Side-chain choices for a minibinder against a bacterial peptidase A2 domain-containing protein

Target sequence: MGTFFQTIEIAASLSGPFEAIEVLVDTGASYTWIPSPALSRLDTVPLFREQFILADGSIIEREATQIVVRLKDRSLFTICIYGDEGSMPLLGAVTLEEFGLGVDPINKRLIRVPLYLV

Starting minibinder, 86 residues: DILEEIEERMRELMRYMFRMYRGRLDDEEIREFIEHAKRLLRLIRRALRDGDLDDDEREDLRGTAELVKRYYKRAARVLRRRRRRQ

A model of the two together, with the target as the first chain:
């Protein structure tokens, strides 16, 4: 439910450079996850490490960083988790909330949530 | 430059914000986060007022200020809820 692909742009800073990436919109994921090779191309610097509980109950530890996401003509900072090489890029709930966006599960697209009109 | 300073202060804020999302900040740490956010907002407002910025940079900073305001308001709500439970 609520999964579909969306193209976004990501960068390490507001000044870019930006790289386009196709992400799976997944409101079941709290944070945005990007494969480490893509983050390395942008020269992101890990800020901290944290534990995450996977769907099967296992616990993993991953680094996190700050990136800029450009989406819907806006560029905003967001927390991004370093994913494994070859993993699915995910656009998570925290990033959607930061953009004031929700999911239309019927039409499989992002919609503006009029939560306090942004 | 001022944009680099804003980005660095935003990185500092992100560390607090992540821990706040996970419920791992005590009340004093949340107050520190709020003060850090307020200082960052003042820096952004000064840059928008006095900075030599192009239109894209201004729009980016307006977006960043909006985001920081939402974080700071969320933190303030957490403190109010904790005070009611005492």
């Amino acid at each position: 439910m609520g999964t579909f692909f969306q193209t976004i742009e990501i960068a390490a800073s507001l000044s870019g450079p930006f790289e386009a990436i196709e992400v799976l919109v997944d409101t079941g994921a709290s944070y945005t996850w990007i494969p480490s090779p893509a983050l390395s191309r942008l020269d992101t610097v890990p800020l901290f490490r944290e534990q995450f509980i996977l769907a099967d109950g296992s616990i993993i530890e991953r680094e996190a960083t700050q990136i800029v996401v450009r989406l819907k003509d806006r560029s905003l900072f967001t927390i991004c988790i370093y994913g494994d090489e070859g993993s699915m890029p995910l656009l998570g709930a925290v990033t959607l909330e930061e953009f004031g966006l929700g999911v239309d599960p019927i039409n499989k697209r992002l919609i503006r949530v009029p939560l306090y009109l942004v | 430059d001022i944009l680099e300073e804003i980005e660095e202060r935003m990185r500092e804020l992100m560390r607090y914000m992540f821990r706040m999302y996970r419920g791992r900040l005590d009340d004093e740490e949340i107050r520190e986060f709020i003060e850090h956010a307020k200082r960052l907002l003042r820096l952004i407002r000064r840059a928008l007022r006095d900075g030599d910025l192009d239109d894209d940079e201004r729009e980016d900073l307006r977006g960043t200020a909006e985001l920081v305001k939402r974080y700071y308001k969320r933190a303030a709500r957490v403190l109010r809820r904790r005070r009611r439970r005492q």

The site on this peptidase A2 domain-containing protein centered on strands bearing F48, F52, F77 and I79, a hydrophobic surface bordered by acidic E50, E97 and E98. Binder helix 1 lay across the strands, while helix 3 reached from target L14 to E97. All structures and rankings here came from computation, so they describe predicted binding and not laboratory measurements.

Substituted positions below are always the binder's, and the residues they touch are the target's. Each design was built from the incumbent, the best so far, and compared with it.

Design 1 changed E to S at position 7, R to Q at 70 and R to L at 74. E7 had hydrogen-bonded to the L14 backbone and R70 to the E98 backbone, while binder R74 had paired with E97. It ranked far worse and could not be placed reliably, perhaps because polar anchors on both helices went at once.

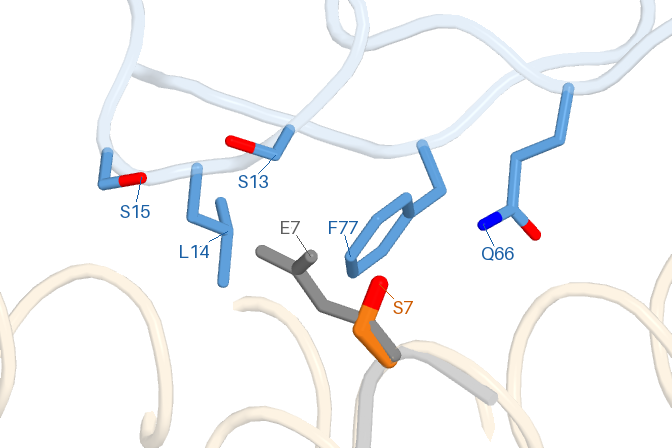
E to S at position 7, overlaid on the earlier pose near target S13, L14 and F77, with the old side chain gray, the new orange and target residues blue. The close-ups each come from a single predicted structure, whose polar contacts are dashed; the discussion ignores those that don't recur across predictions.

Design 2 changed R to W at position 11, F to L at 18, L to V at 67 and R to F at 70. R11 had touched L47 and Q66, and F18 had nestled among Y31, F48, E50, F52 and I79. The ranking was far worse. W11 lost Q66, L18 lost F48 and F52, and V67 met only L76, suggesting a poorer fit along the strands.

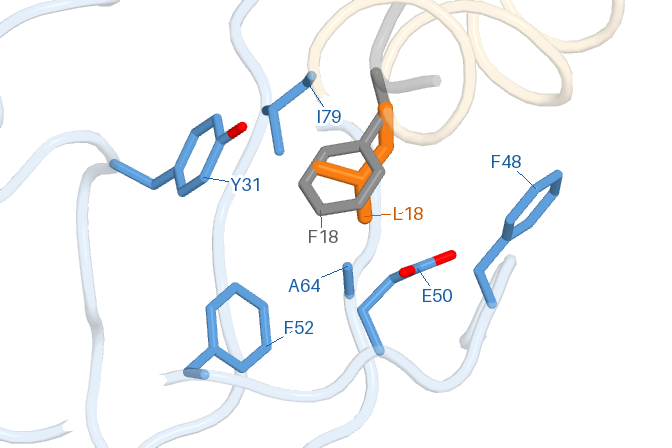
F to L at position 18, with target Y31, F48, F52 and I79.

Design 3 changed M to K at position 14, R to E at 15 and R to Y at 74. M14 had covered Q66, F77, T78 and I79, and R15 had bonded to the L47 backbone. It ranked far worse, with no dependable placement. Burying a charge at 14 was a plausible cause.

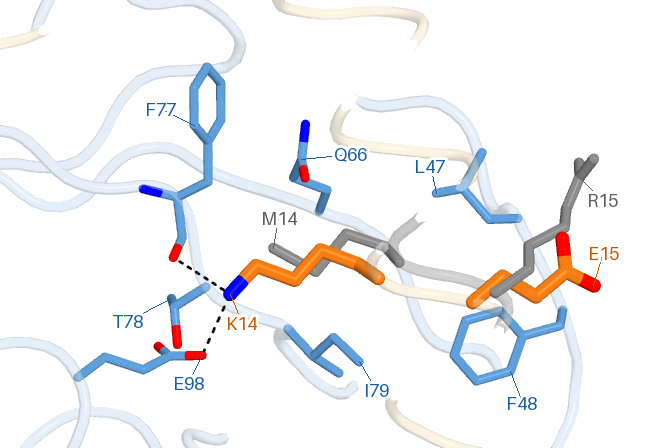
M to K at position 14 and R to E at 15, with target L47, F48, F77 and I79.

Design 4 changed M to F at position 17, E to L at 66, Y to I at 71 and R to G at 74. M17 had lacked a steady partner, whereas the others had engaged target R74, E98 and E97, respectively. This ranked far worse. F17 reached V94, which apparently could not offset losing those polar links.

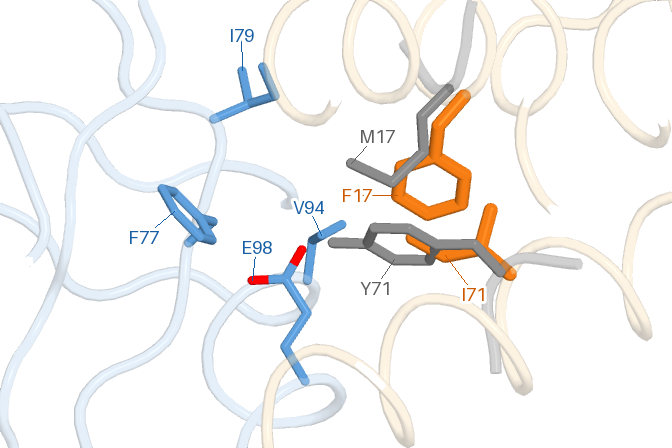
M to F at position 17 and Y to I at 71, with target V94 and E98.

Design 5 changed M to Q at position 17, F to W at 18, E to Y at 66 and R to K at 74. F18 had occupied the aromatic pocket, and positions 66 and 74 had formed salt bridges. It ranked about level, so the incumbent stayed. W18 kept the pocket contacts, reached I81 and hydrogen-bonded to E50, while K74 still paired with E97. Conserved chemistry probably explained the tolerance.

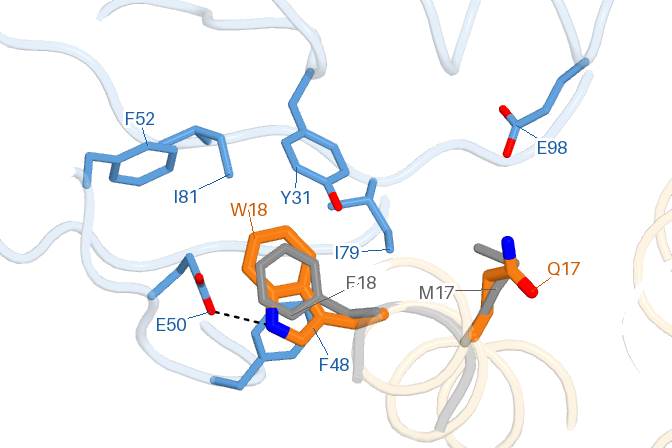
F to W at position 18 and M to Q at 17, with target Y31, F48, E50 and I81.

Design 6 changed M to N at position 14, M to A at 17 and D to A at 60. M14 had rested on the strands and D60 against L14. It ranked worse. N14 hydrogen-bonded to Q66 and kept I79 but lost F77 and T78, likely a poor trade for methionine's nonpolar reach.

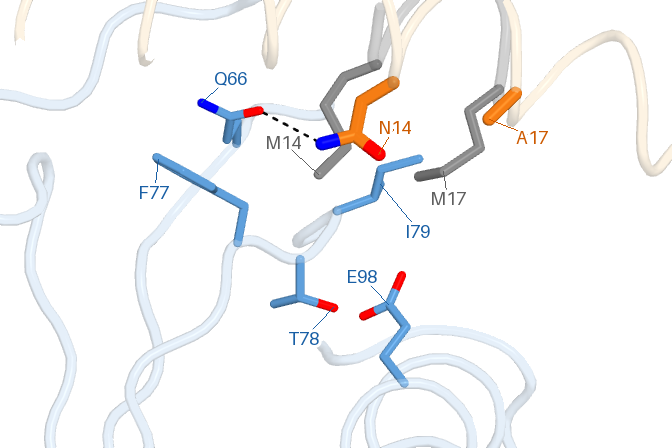
M to N at position 14 and M to A at 17, with target Q66, F77 and I79.

Design 7 changed I to V at position 6, R to E at 15, M to K at 17 and T to N at 64. R15 had touched L47 and F48, and T64 had touched F77. It ranked better and became the incumbent. N64 hydrogen-bonded to the S75 and F77 backbone, as an amide can along an exposed strand, and K17 formed a salt bridge with E98. Either could have outweighed the L47 bond lost at position 15, but neither was tested alone.

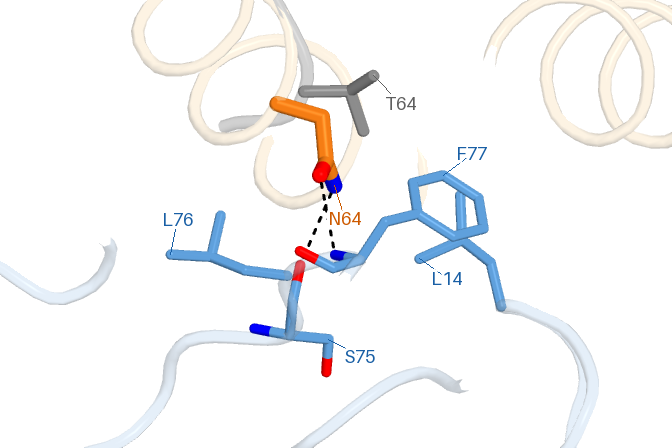
T to N at position 64, with target S75, L76 and F77.

Design 8 changed F to Y at position 18, L to Q at 61, N to I at 64 and R to Y at 70. F18 had filled the pocket, L61 had grazed L14, and N64 and R70 had bonded to target backbone. The result ranked far worse. Y70 found bonds to E97 and L115, but Y18 lost F52 and I79, and I64 lost the strand bonds, both plausible costs.

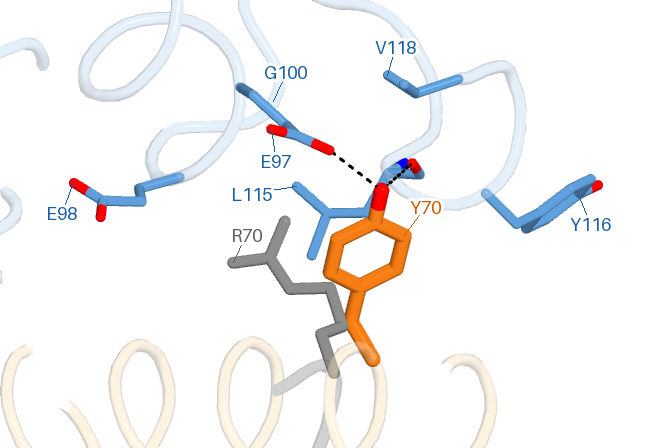
R to Y at position 70, with target E97, E98, L115 and Y116.

Design 9 changed E to H at position 7, N to L at 64 and L to K at 67. E7 had held the L14 loop, N64 the strand backbone and L67 the side of E98. It ranked far worse and had no trustworthy placement, possibly from losing hydrogen bonds at 7 and 64.

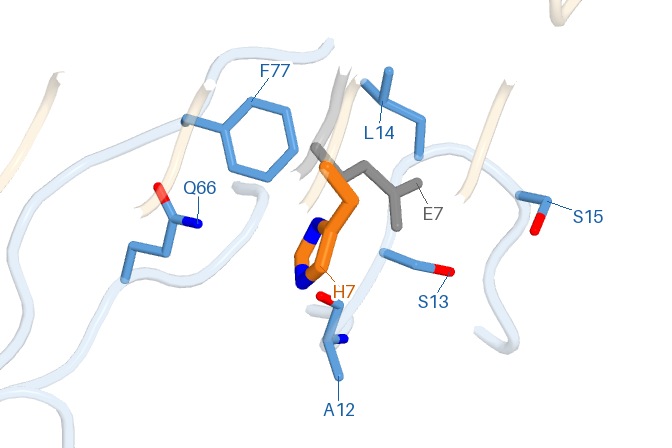
E to H at position 7, with target S13, L14 and F77.

Design 10 changed E to D at position 7, E to G at 59 and R to Q at 82. Only E7 had steady partners: S13, L14, Q66 and F77. The ranking was essentially unchanged, and the incumbent stayed. D7 kept those partners, suggesting that a shorter acid sufficed.

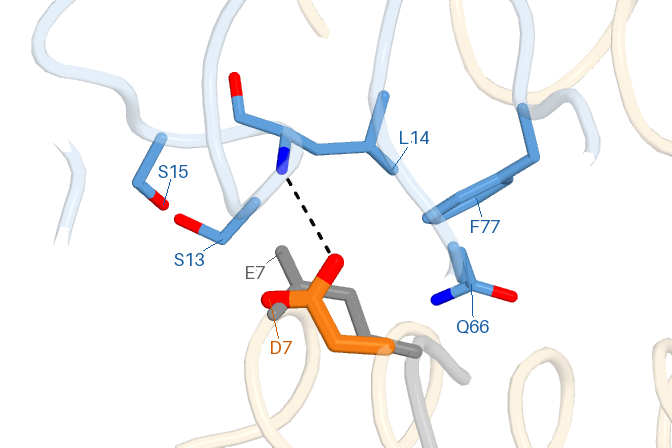
E to D at position 7, with target S13, L14, Q66 and F77.

Design 11 changed F to M at position 33, D to E at 50 and G to D at 63. The first two sat on helix 2 without steady target contact, and G63 had brushed target R74 and L76. It ranked better, and all three substitutions were carried forward. D63 lay against target R74, where an acid may be favorable, though M14 lost Q66 and T78. The contacts did not clearly explain the gain.

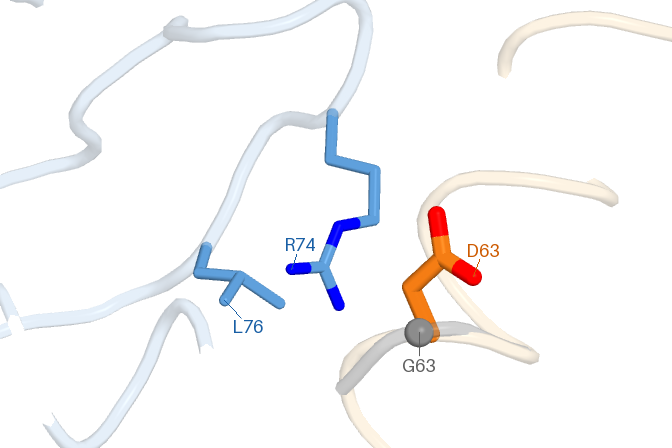
G to D at position 63, with target R74 and L76.

Design 12 changed M to R at position 10, R to G at 11, F to I at 18 and L to F at 67. M10 and R11 had both touched Q66, F18 the pocket and L67 E98. It ranked far worse, and its placement was uncertain. Glycine may have loosened helix 1 just as the pocket lost its ring.

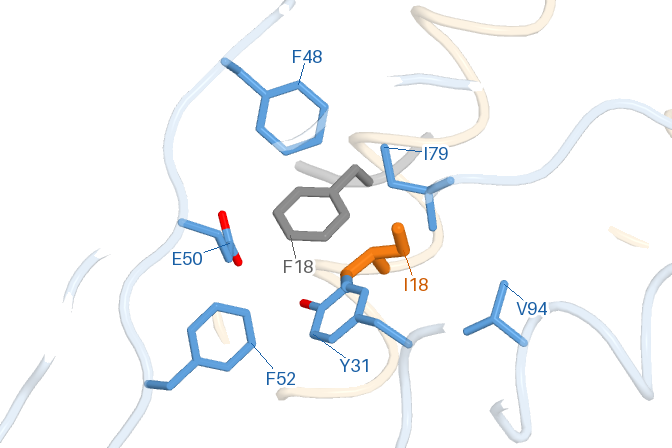
F to I at position 18, with target Y31, F48, F52 and I79.

Design 13 changed E to D at position 7, R to E at 62 and K to A at 73. E7 had held the L14 loop, and the others had no regular partners. It roughly tied with the incumbent and was not kept. D7 again preserved the contacts, which likely explained the tie.

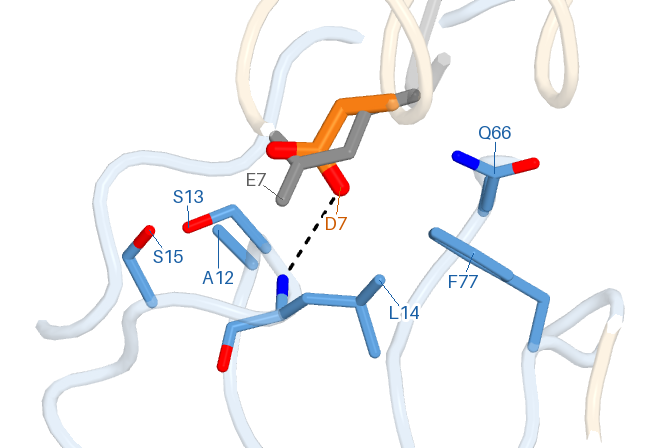
E to D at position 7, with target A12 through S15, Q66 and F77.

Design 14 changed R to Q at position 11, F to Q at 18, D to G at 63 and N to Q at 64. The old residues had met L47 and Q66, the pocket, target R74 and the strand backbone, respectively. This one ranked far worse. Q18 only hydrogen-bonded to E50, and Q64 bonded to S75 but no longer F77. Lost pocket packing probably contributed.

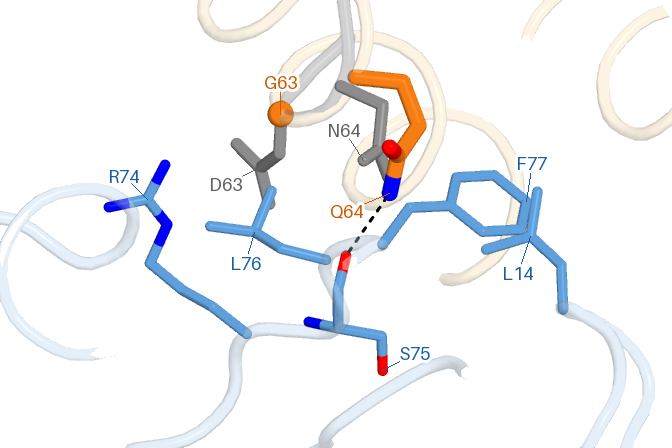
N to Q at position 64 and D to G at 63, with target R74 through F77.

Design 15 changed M to E at positions 10 and 14 and R to L at 70. Both methionines had touched F77, and R70 had bonded to the E97 and E98 backbone. It ranked far worse. E10 kept its contacts, but E14 left F77 and I79 for Q66, and L70 disengaged. Acids presumably suited the hydrophobic patch poorly.

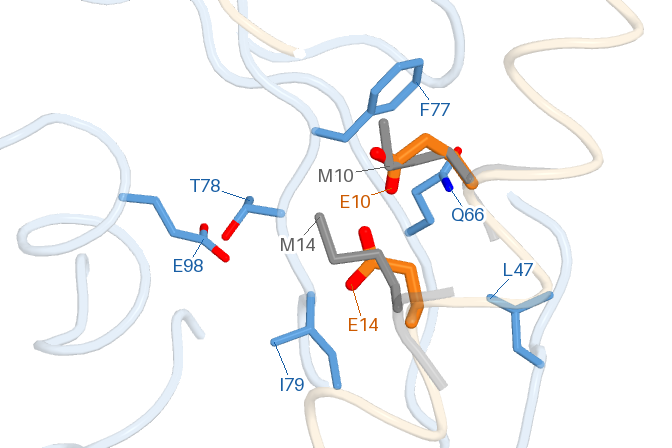
M to E at positions 10 and 14, with target Q66, F77 and I79.

Design 16 changed R to Q at position 11, D to S at 60 and N to L at 64. R11 had touched L47 and Q66, D60 had met L14, and N64 had bonded to the strand. The ranking was far worse. Q11 kept its contacts, S60 only skimmed L14 and S75, and L64 touched F77 without hydrogen bonds, making the missing amide a likely cause.

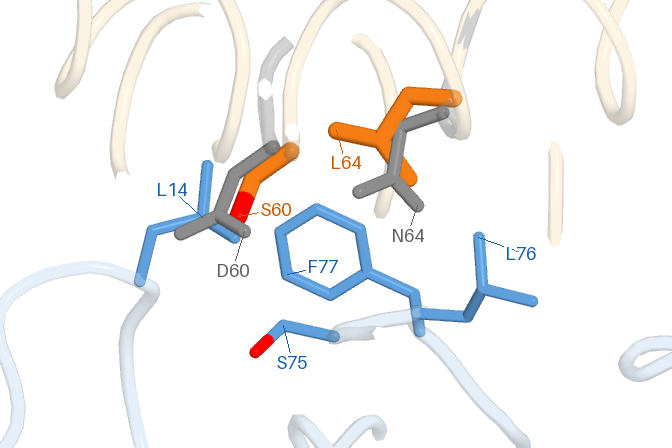
N to L at position 64 and D to S at 60, with target L14, S75 and F77.

Design 17 changed M to I at position 10, M to F at 14, F to A at 18 and R to L at 24. The methionines had covered F77, F18 had filled the pocket, and loop residue R24 had paired with target E50. It ranked far worse. I10 and F14 maintained strand contact, but A18 reached only F48 and the salt bridge vanished, so suspicion fell on 18 and 24.

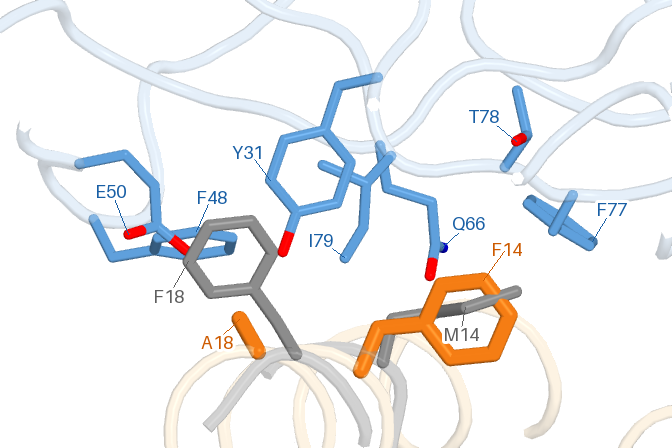
M to F at position 14 and F to A at 18, with target Y31, F48, F77 and I79.

The best overall was design 11, carrying binder V6, E15, K17, M33, E50, D63 and N64: DILEEVEERMRELMEYKFRMYRGRLDDEEIREMIEHAKRLLRLIRRALREGDLDDDEREDLRDNAELVKRYYKRAARVLRRRRRRQ

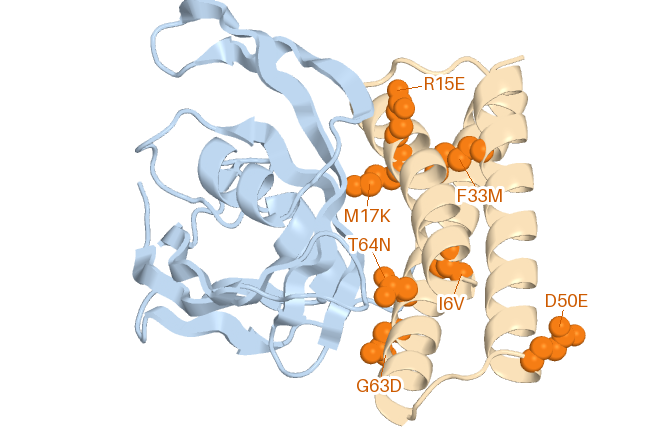
The final complex, with the target pale blue, the binder pale orange and side chains that differ from the start as orange spheres.

Because substitutions came in groups, preferences at single positions remain inferences. On binder helix 1, the predictions favored an acid at 7, methionines at 10 and 14 over target F77, and phenylalanine at 18 in the aromatic pocket, with tryptophan apparently tolerated. On helix 3, they favored asparagine at 64 for the strand backbone, tyrosine at 71 for target E98, and possibly an acid at 63 near target R74. Basic residues at 17, 22, 24, 70 and 74 suited the target's acidic rim. The predictions disfavored designs with polar or charged residues at 14, smaller residues or tyrosine at 18, leucine, isoleucine or glutamine at 64, or several polar anchors removed together.